# A nanobody against the iron-binding protein IscA

The surface this nanobody covers on bacterial IscA takes in the N-terminal tail, a strand bearing hydrophobic and acidic side chains, the loops at either end of that strand, and part of a helix. All structures and outcomes here come from computer prediction, and none is measured.

Target sequence: MQGTTLPVQITERAVARIKQLLARRGKPDAYLRIGVRAGGCSGLEYVMQPEDAPRPNDLQFEHEGLRILIDPKSARILQGTTIDYTGELIGSGFRFHNPNAKRQCGCGTSFSL

Starting nanobody: QVQLVESGGGLVQAGGSLRLSCAASGRTSSLQSMGWFRQAQGKEREFVATIILGLGTTYYTNSVKGRFTISRDDATNTVYLQMNSLKPEDTAIYYCAAALIIRSKRPGEEKYYDYWGQGTQVTVSS

This is the structural model for those sequences.
């Protein structure tokens, strides 16, 4: 635990980039959904997208000015995951690393436990 | 709105144990965390422990780690503080608190809690 209640670690540059993207969409106050779903090359796929409102049972966090929604199942799966922004021009530029994953796809967008 | 009612306080000798309860009623589905603060006479109110209701993760101030345990009964919307190995310096009014949003940093800041109980006295004699 990095002295924080948030299940994931989001780097300063990832926070800054997320805020830029929300502002460019005209939605600087939108919620940010962070989660997982079935899919991808390794069976689980990271989800990070804007949302207008919480869903029932969402965990709701405030972190560095971001309003973050994570469902409890995703929170348990993602515990300890680092989210960084590398600035690569190809793809989204975000990188996800889950230290508990047994396998991670070379593309960095999916993993398995 | 939400109402919080503490119970279980009392007088106990040093080394003893007490279990505090906090029953939440009203629109409790919006609560994200519940916790305990305490205030000794003449001192500022201080954080003791909190639990994230949807995840079960717990956080404690350093002086109570290993001695106090916060837990939740999902069926009754009740949060407990099991206090073991009590010391005279644990003497305080203990307040239950609940929050609508989980703050990622400094979760023990009093200002982040939206609802408060009236407190229950715990007195630890030597």
């Amino acid at each position: 635990m990095q002295g924080t209640t948030l299940p994931v670690q989001i780097t300063e540059r990832a926070v800054a980039r997320i805020k830029q993207l929300l502002a460019r969409r005209g939605k600087p106050d939108a919620y940010l959904r962070i989660g997982v779903r079935a899919g991808g090359c390794s069976g689980l796929e990271y989800v990070m997208q804007p949302e207008d409102a919480p869903r029932p049972n969402d965990l709701q966090f405030e972190h560095e000015g971001l309003r973050i929604l994570i469902d409890p199942k995703s929170a348990r799966i993602l515990q300890g995951t680092t989210i960084d922004y590398t600035g690569e021009l190809i793809g989204s530029g975000f990188r996800f690393h889950n230290p508990n994953a047994k396998r991670q796809c070379g593309c960095g967008t999916s993993f398995s436990l | 709105q939400v109402q919080l009612v503490e119970s279980g306080g009392g007088l106990v000798q040093a080394g003893g144990s007490l279990r505090l309860s906090c029953a939440a009623s009203g629109r409790t589905s919006s609560l994200q965390s519940m916790g305990w603060f305490r205030q000794a006479q003449g001192k500022e109110r201080e954080f003791v422990a909190t639990i994230i209701l949807g995840l079960g993760t717990t956080y404690y101030t350093n002086s109570v780690k290993g001695r106090f345990t916060i837990s939740r009964d999902d069926a009754t919307n009740t949060v407990y503080l099991q206090m073991n190995s009590l010391k005279p310096e644990d003497t305080a009014i203990y307040y239950c608190a609940a929050a609508l949003i989980i703050r990622s940093k400094r979760p023990g800041e009093e200002k982040y809690y939206d609802y408060w109980g009236q407190g229950t006295q715990v007195t630890v004699s030597s």

Residues are numbered sequentially along each chain, not by an antibody scheme. Every swap is made in the binder, and each design is built on and compared with the best design so far.

## Glutamine in place of Leu55

Problem: Would you expect glutamine in place of Leu55 to help the binder engage IscA?

Solution: No, it should greatly hinder engagement. This CDR2 leucine rests against the target's Leu59 and the helix residues Ala75 and Arg76. With glutamine, no reliable complex emerges, suggesting that the patch suits a hydrocarbon side chain better than a polar amide.

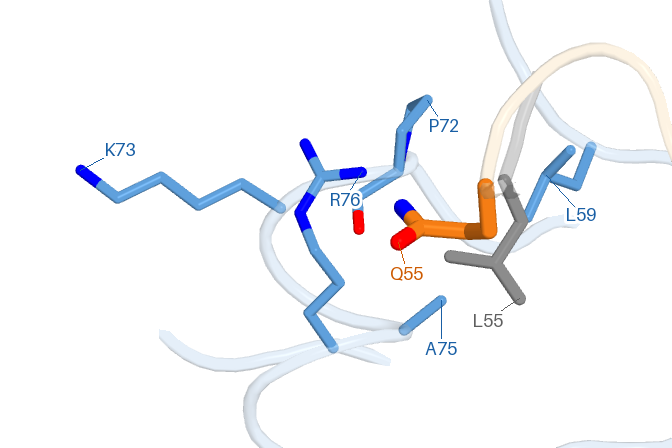
Glutamine in place of Leu55, overlaid on the earlier pose near target Leu59, Ala75 and Arg76, with the old side chain gray, the new one orange and target residues blue. Dashes in these pictures mark polar contacts in a single prediction; a bond that most other predictions lack is treated as absent in the text.

## Glutamine in place of Ser104

Problem: Does glutamine in place of Ser104 leave the predicted affinity intact?

Solution: No, predicted affinity drops sharply. The backbone of this CDR3 serine hydrogen-bonds to the target's Thr4, Thr5 and Glu62, while its hydroxyl bonds to His63 and the Glu62 backbone. Glutamine leaves the binder's placement uncertain, probably because it is too long for this close-knit network.

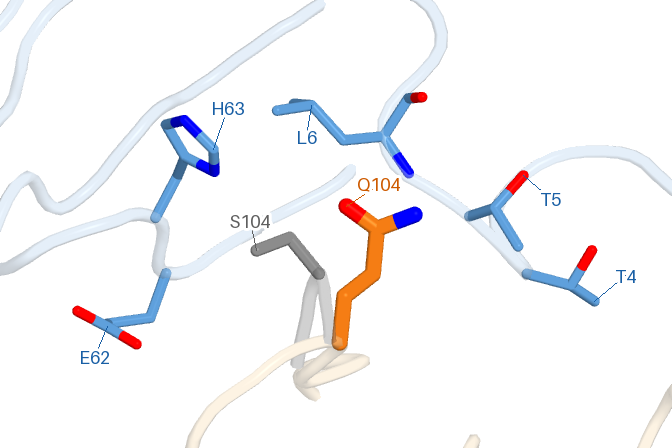
Glutamine in place of Ser104, with target Thr4, Thr5, Glu62 and His63.

## Alanine in place of Gly54, arginine in place of Lys105, glutamate in place of Arg106

Problem: Suppose these three swaps were present. Would the nanobody become a poorer binder?

Solution: No, it is predicted to be a far better one. In CDR2, Gly54 only grazes the target, whereas alanine packs on the target's Leu59 and hydrogen-bonds through its backbone to Arg76. In CDR3, Arg105 keeps lysine's salt bridge to the target's Glu64 and also lies against Thr4. Neither residue at 106 makes steady contact. Closer packing may explain the gain, but no single swap can be credited. All three carry forward.

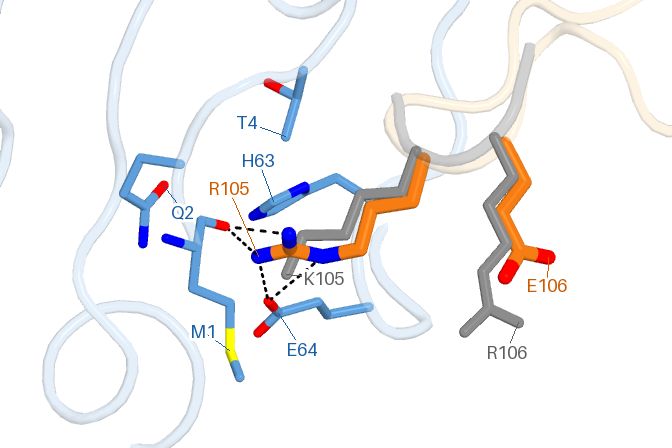
Arginine in place of Lys105 and glutamate in place of Arg106, with target Thr4, His63 and Glu64.

## Arginine in place of Ile101

Problem: Is arginine in place of Ile101 expected to be deleterious to binding?

Solution: Yes, the prediction is that it is. This CDR3 isoleucine packs on the target's Phe61 and Glu62. Arginine gains a salt bridge to Glu62, but gives up Phe61 and brings positive charge near the target's Arg67. Lost packing and repulsion apparently outweigh the new ion pair.

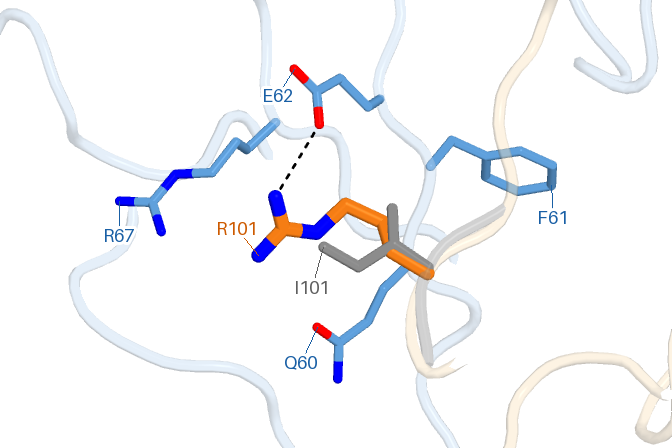
Arginine in place of Ile101, with target Phe61, Glu62 and Arg67.

## Leucine in place of Tyr59

Problem: Does leucine in place of the binder's Tyr59 strengthen or weaken the modelled complex?

Solution: It weakens the modelled complex greatly. The CDR2 tyrosine lies against Thr5 of the target's tail, while leucine only brushes Met1 and Thr4. The binder's Ser104 also loses its backbone hydrogen bond with Thr5. A broad, flat ring may be what holds the tail in position.

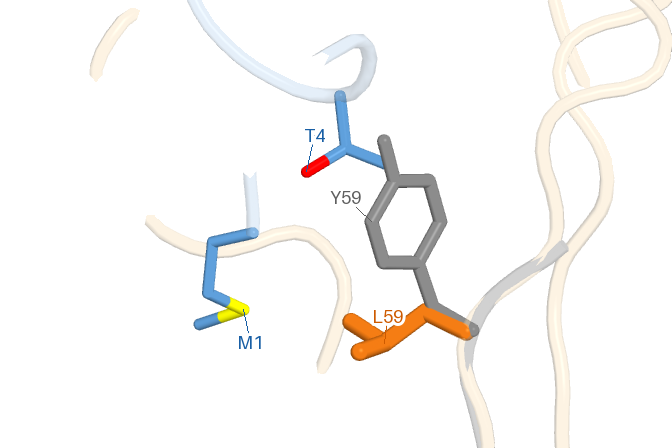
Leucine in place of Tyr59, with the old binder overlaid on the new pose near target Met1 and Thr4.

## Valine in place of Ala54, asparagine in place of Leu55, leucine in place of Ser104

Problem: Would you expect these swaps together to help the binder engage IscA?

Solution: No, they should severely hinder engagement. Ala54 and Leu55 cover the target's Leu59 and adjoining helix, and Ser104 links tail and strand. The variant has no dependable pose. Blame cannot be divided, though a polar residue at 55 and a larger one at 104 both echo earlier losses.

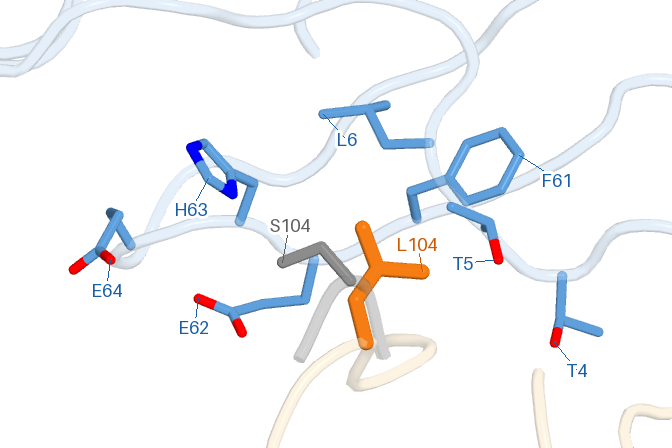
Leucine in place of Ser104, with target Thr5, Glu62 and His63.

## Asparagine in place of Ser104

Problem: Does asparagine in place of Ser104 preserve the predicted affinity?

Solution: No, predicted affinity falls steeply, and the binder finds no settled position. Asparagine is shorter than glutamine, yet its amide still seems too bulky to reproduce serine's bonds to the target's His63 and Glu62 backbone.

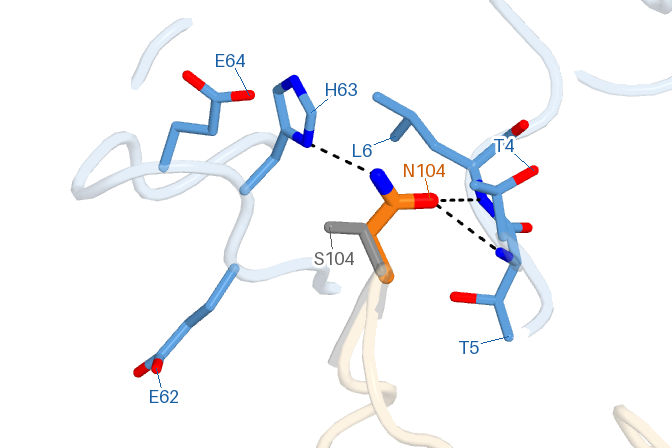
Asparagine in place of Ser104, with target Thr5, Glu62 and His63.

## Glutamate in place of Ser104

Problem: Suppose glutamate stood in place of Ser104. Would this be a poorer binder?

Solution: Yes, a far poorer one by prediction, with no trustworthy pose. Glutamate cannot donate a hydrogen bond as serine's hydroxyl does, and it would put negative charge near the target's Glu62 and Glu64. Since neutral glutamine also fails, size may be explanation enough.

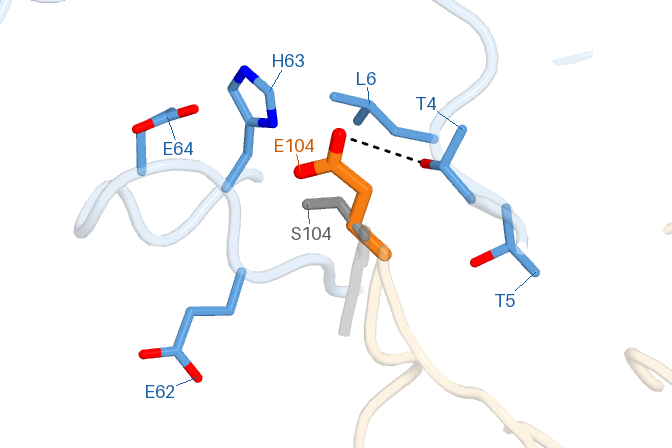
Glutamate in place of Ser104, with target Glu62, His63 and Glu64.

## Phenylalanine in place of Tyr59

Problem: Is phenylalanine in place of the binder's Tyr59 expected to harm binding?

Solution: No, it is predicted to be advantageous. Tyrosine packs on the target's Thr5, and phenylalanine covers Thr4 as well. Taken with the leucine result, this suggests that the ring matters and the hydroxyl is dispensable. Phe59 joins the best design so far.

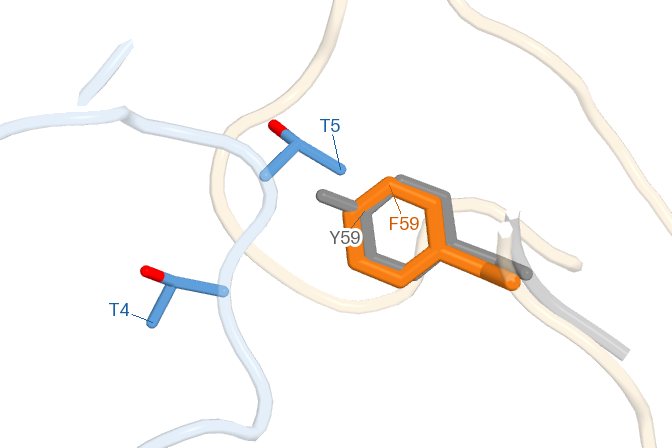
Phenylalanine in place of Tyr59, with target Thr4 and Thr5.

## Valine in place of Ile102

Problem: Does valine in place of Ile102 strengthen or weaken the modelled complex?

Solution: It is predicted to weaken it drastically. This CDR3 isoleucine touches the target's Thr5 and Phe61, and its backbone pairs with Gln60 and Glu62. Valine is only a carbon smaller, yet no convincing complex forms. Full packing between tail and strand may be needed to support that pairing.

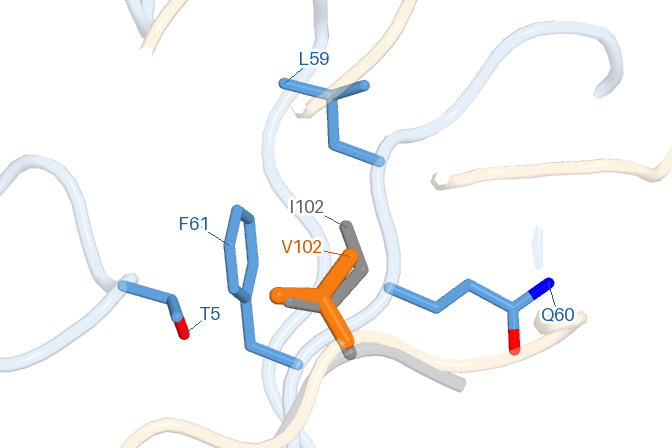
Valine in place of Ile102, with target Thr5, Gln60 and Phe61.

## Serine in place of Pro107

Problem: Would you expect serine in place of Pro107 to help engagement?

Solution: No, it should hinder engagement considerably. The CDR3 proline sits against the target's Thr5, whereas serine hardly reaches Thr5 or Met1. The likely cost is lost nonpolar surface against the tail.

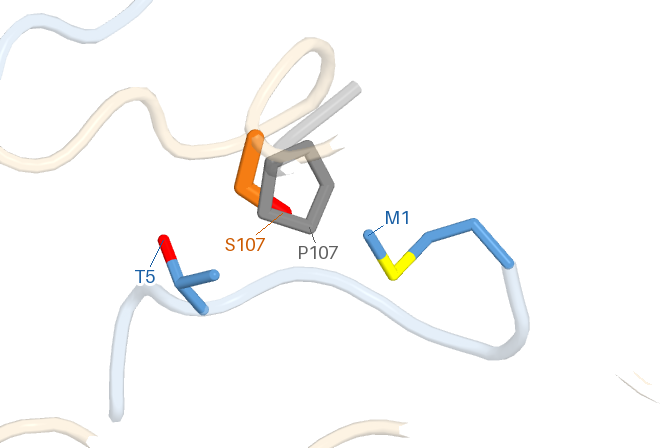
Serine in place of Pro107, with target Met1 and Thr5.

## Tyrosine in place of Arg103

Problem: Does tyrosine in place of Arg103 leave the predicted affinity intact?

Solution: No, predicted affinity drops. Both residues at this CDR3 position pack on the target's Glu62 and hydrogen-bond through their backbone to Thr5. Only arginine forms a salt bridge with Glu62, so the missing charge probably accounts for the decline.

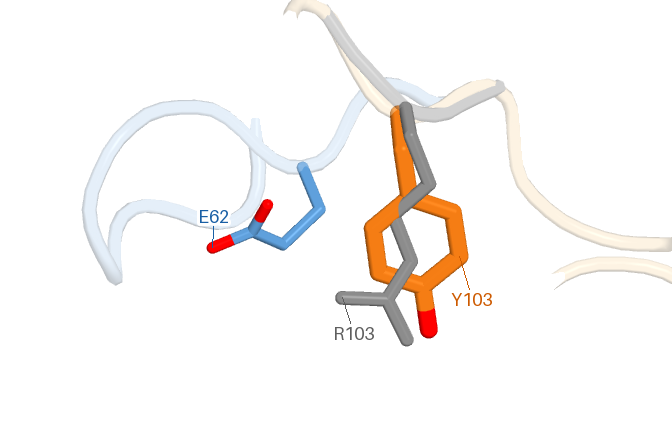
Tyrosine in place of Arg103, with target Glu62.

## Methionine in place of Leu55, valine in place of Ile102, tryptophan in place of Ser104

Problem: Suppose all three swaps were present. Would the nanobody become a poorer binder?

Solution: Yes, it is predicted to be much poorer. The original residues contact the target's helix, strand and tail, and the variant cannot be placed with confidence. Val102 alone already has that effect, and tryptophan probably crowds position 104, so little can be learned about methionine.

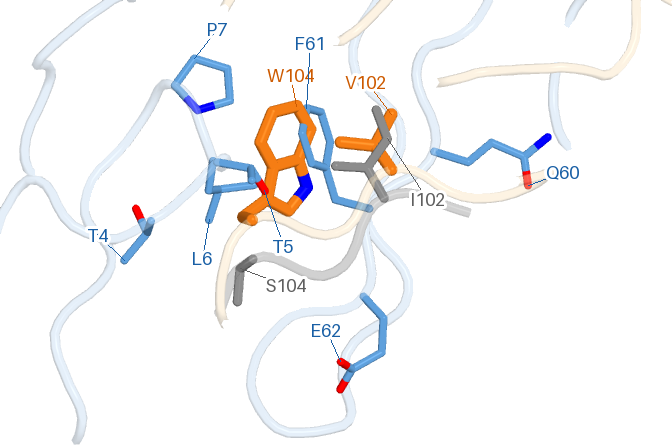
Tryptophan in place of Ser104 and valine in place of Ile102, overlaid on the earlier pose near target Thr5, Phe61 and Glu62.

## Isoleucine in place of Arg105

Problem: Is isoleucine in place of Arg105 expected to be deleterious to binding?

Solution: Yes, severely so in the prediction. Arginine forms a salt bridge with the target's Glu64, and isoleucine merely rests against it. Lysine makes the bridge too, so positive charge appears to be what counts here.

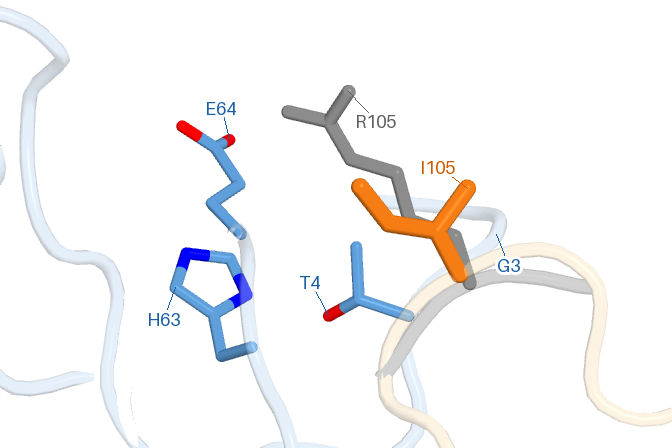
Isoleucine in place of Arg105, with target His63 and Glu64.

## Arginine in place of Ile102, aspartate in place of Ser104, glutamine in place of Pro107

Problem: Do these swaps strengthen or weaken the modelled complex?

Solution: They weaken it greatly, leaving no credible predicted pose. All three original residues touch the target's Thr5, and Ile102 and Ser104 also pair with the strand. Charged and polar replacements may disrupt this tight fit, but their separate effects are hidden.

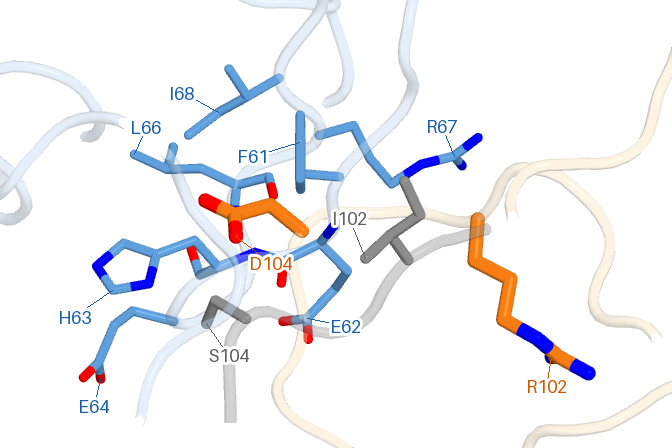
Aspartate in place of Ser104 and arginine in place of Ile102, overlaid on the earlier pose near target Phe61, Glu62 and His63.

## Isoleucine in place of Gln32, phenylalanine in place of Ala54, serine in place of Arg103

Problem: Would you expect this combination to help the binder engage IscA?

Solution: No, it should badly hinder engagement, and the resulting pose is unreliable. Gln32 in CDR1 hydrogen-bonds to the backbone of the target's Asp58 and Gln60, which isoleucine's side chain cannot do. Phenylalanine may crowd the target's Leu59, and serine lacks the charge to pair with Glu62. Any of these could contribute.

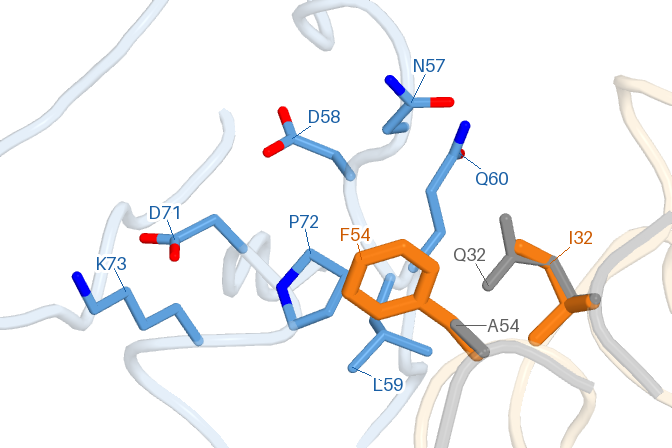
Phenylalanine in place of Ala54 and isoleucine in place of Gln32, overlaid on the earlier pose near target Asp58, Leu59 and Gln60.

## Aspartate in place of Ser104

Problem: Does aspartate in place of Ser104, on its own, preserve the predicted affinity?

Solution: No, predicted affinity drops sharply, and the binder's position is again unresolved. Every replacement tried here is larger than serine, so the simplest inference is that space beside the target's Glu62 and His63 is limited.

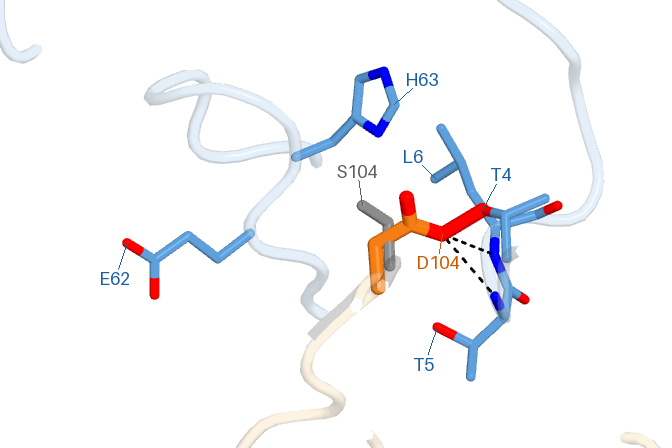
Aspartate in place of Ser104, with target Thr5, Glu62 and His63.

## Tryptophan in place of Pro107

Problem: Suppose tryptophan stood in place of Pro107. Would this be a poorer binder?

Solution: No, it is predicted to be a better one. Tryptophan keeps proline's contact with the target's Thr5, extends to Met1 and hydrogen-bonds to the Gly3 backbone. The binder's Ile52 now meets Thr5, and Ser104 regains a backbone bond to Thr4, although Glu106 comes near the like-charged target Glu62. Given the serine result, coverage of the tail seems to matter more than proline's rigidity. Trp107 is kept.

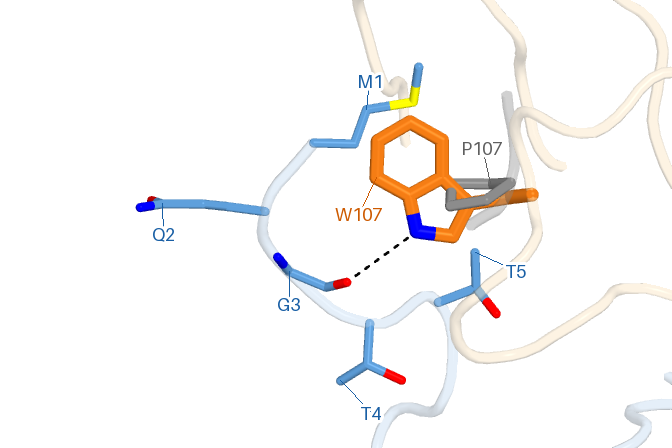
Tryptophan in place of Pro107, with target Met1, Gly3 and Thr5.

## The overall best design

The best design carries Ala54, Phe59, Arg105, Glu106 and Trp107. It has a confidently modelled interface and is predicted to bind far better than the starting nanobody.

Final sequence: QVQLVESGGGLVQAGGSLRLSCAASGRTSSLQSMGWFRQAQGKEREFVATIILALGTTFYTNSVKGRFTISRDDATNTVYLQMNSLKPEDTAIYYCAAALIIRSREWGEEKYYDYWGQGTQVTVSS

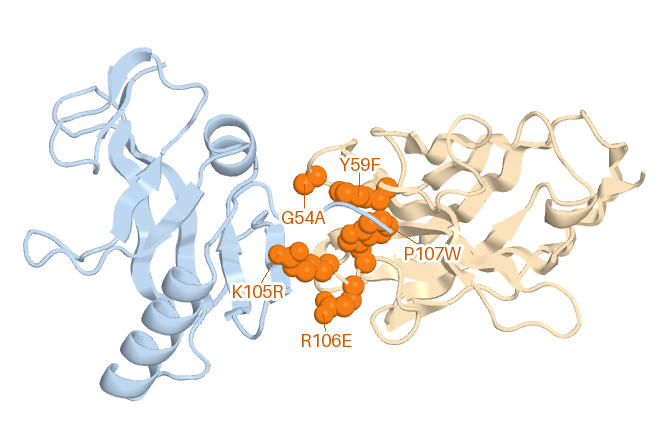
The whole final complex, with the target pale blue, the binder pale orange and side chains that differ from the start as orange spheres.

## What IscA wants from a binder

Along the target's strand, the predictions favor CDR3 backbone pairing, with isoleucines at binder positions 101 and 102 against Phe61 and a small serine at 104 beside His63. They favor positive residues at 103 and 105, facing the target's Glu62 and Glu64.

Against the target's tail, they favor aromatic rings: phenylalanine at binder position 59 and tryptophan at 107. Near the target's Leu59 and helix, they favor leucine at 55. Ala54 and Gln32 also make contacts in this region, though neither is tested alone.

The predictions argue against enlarging the binder's Ser104, shortening Ile102, making Leu55 polar, putting arginine at 101, removing the charge at 103 or 105, or shrinking the surface that supports the tail.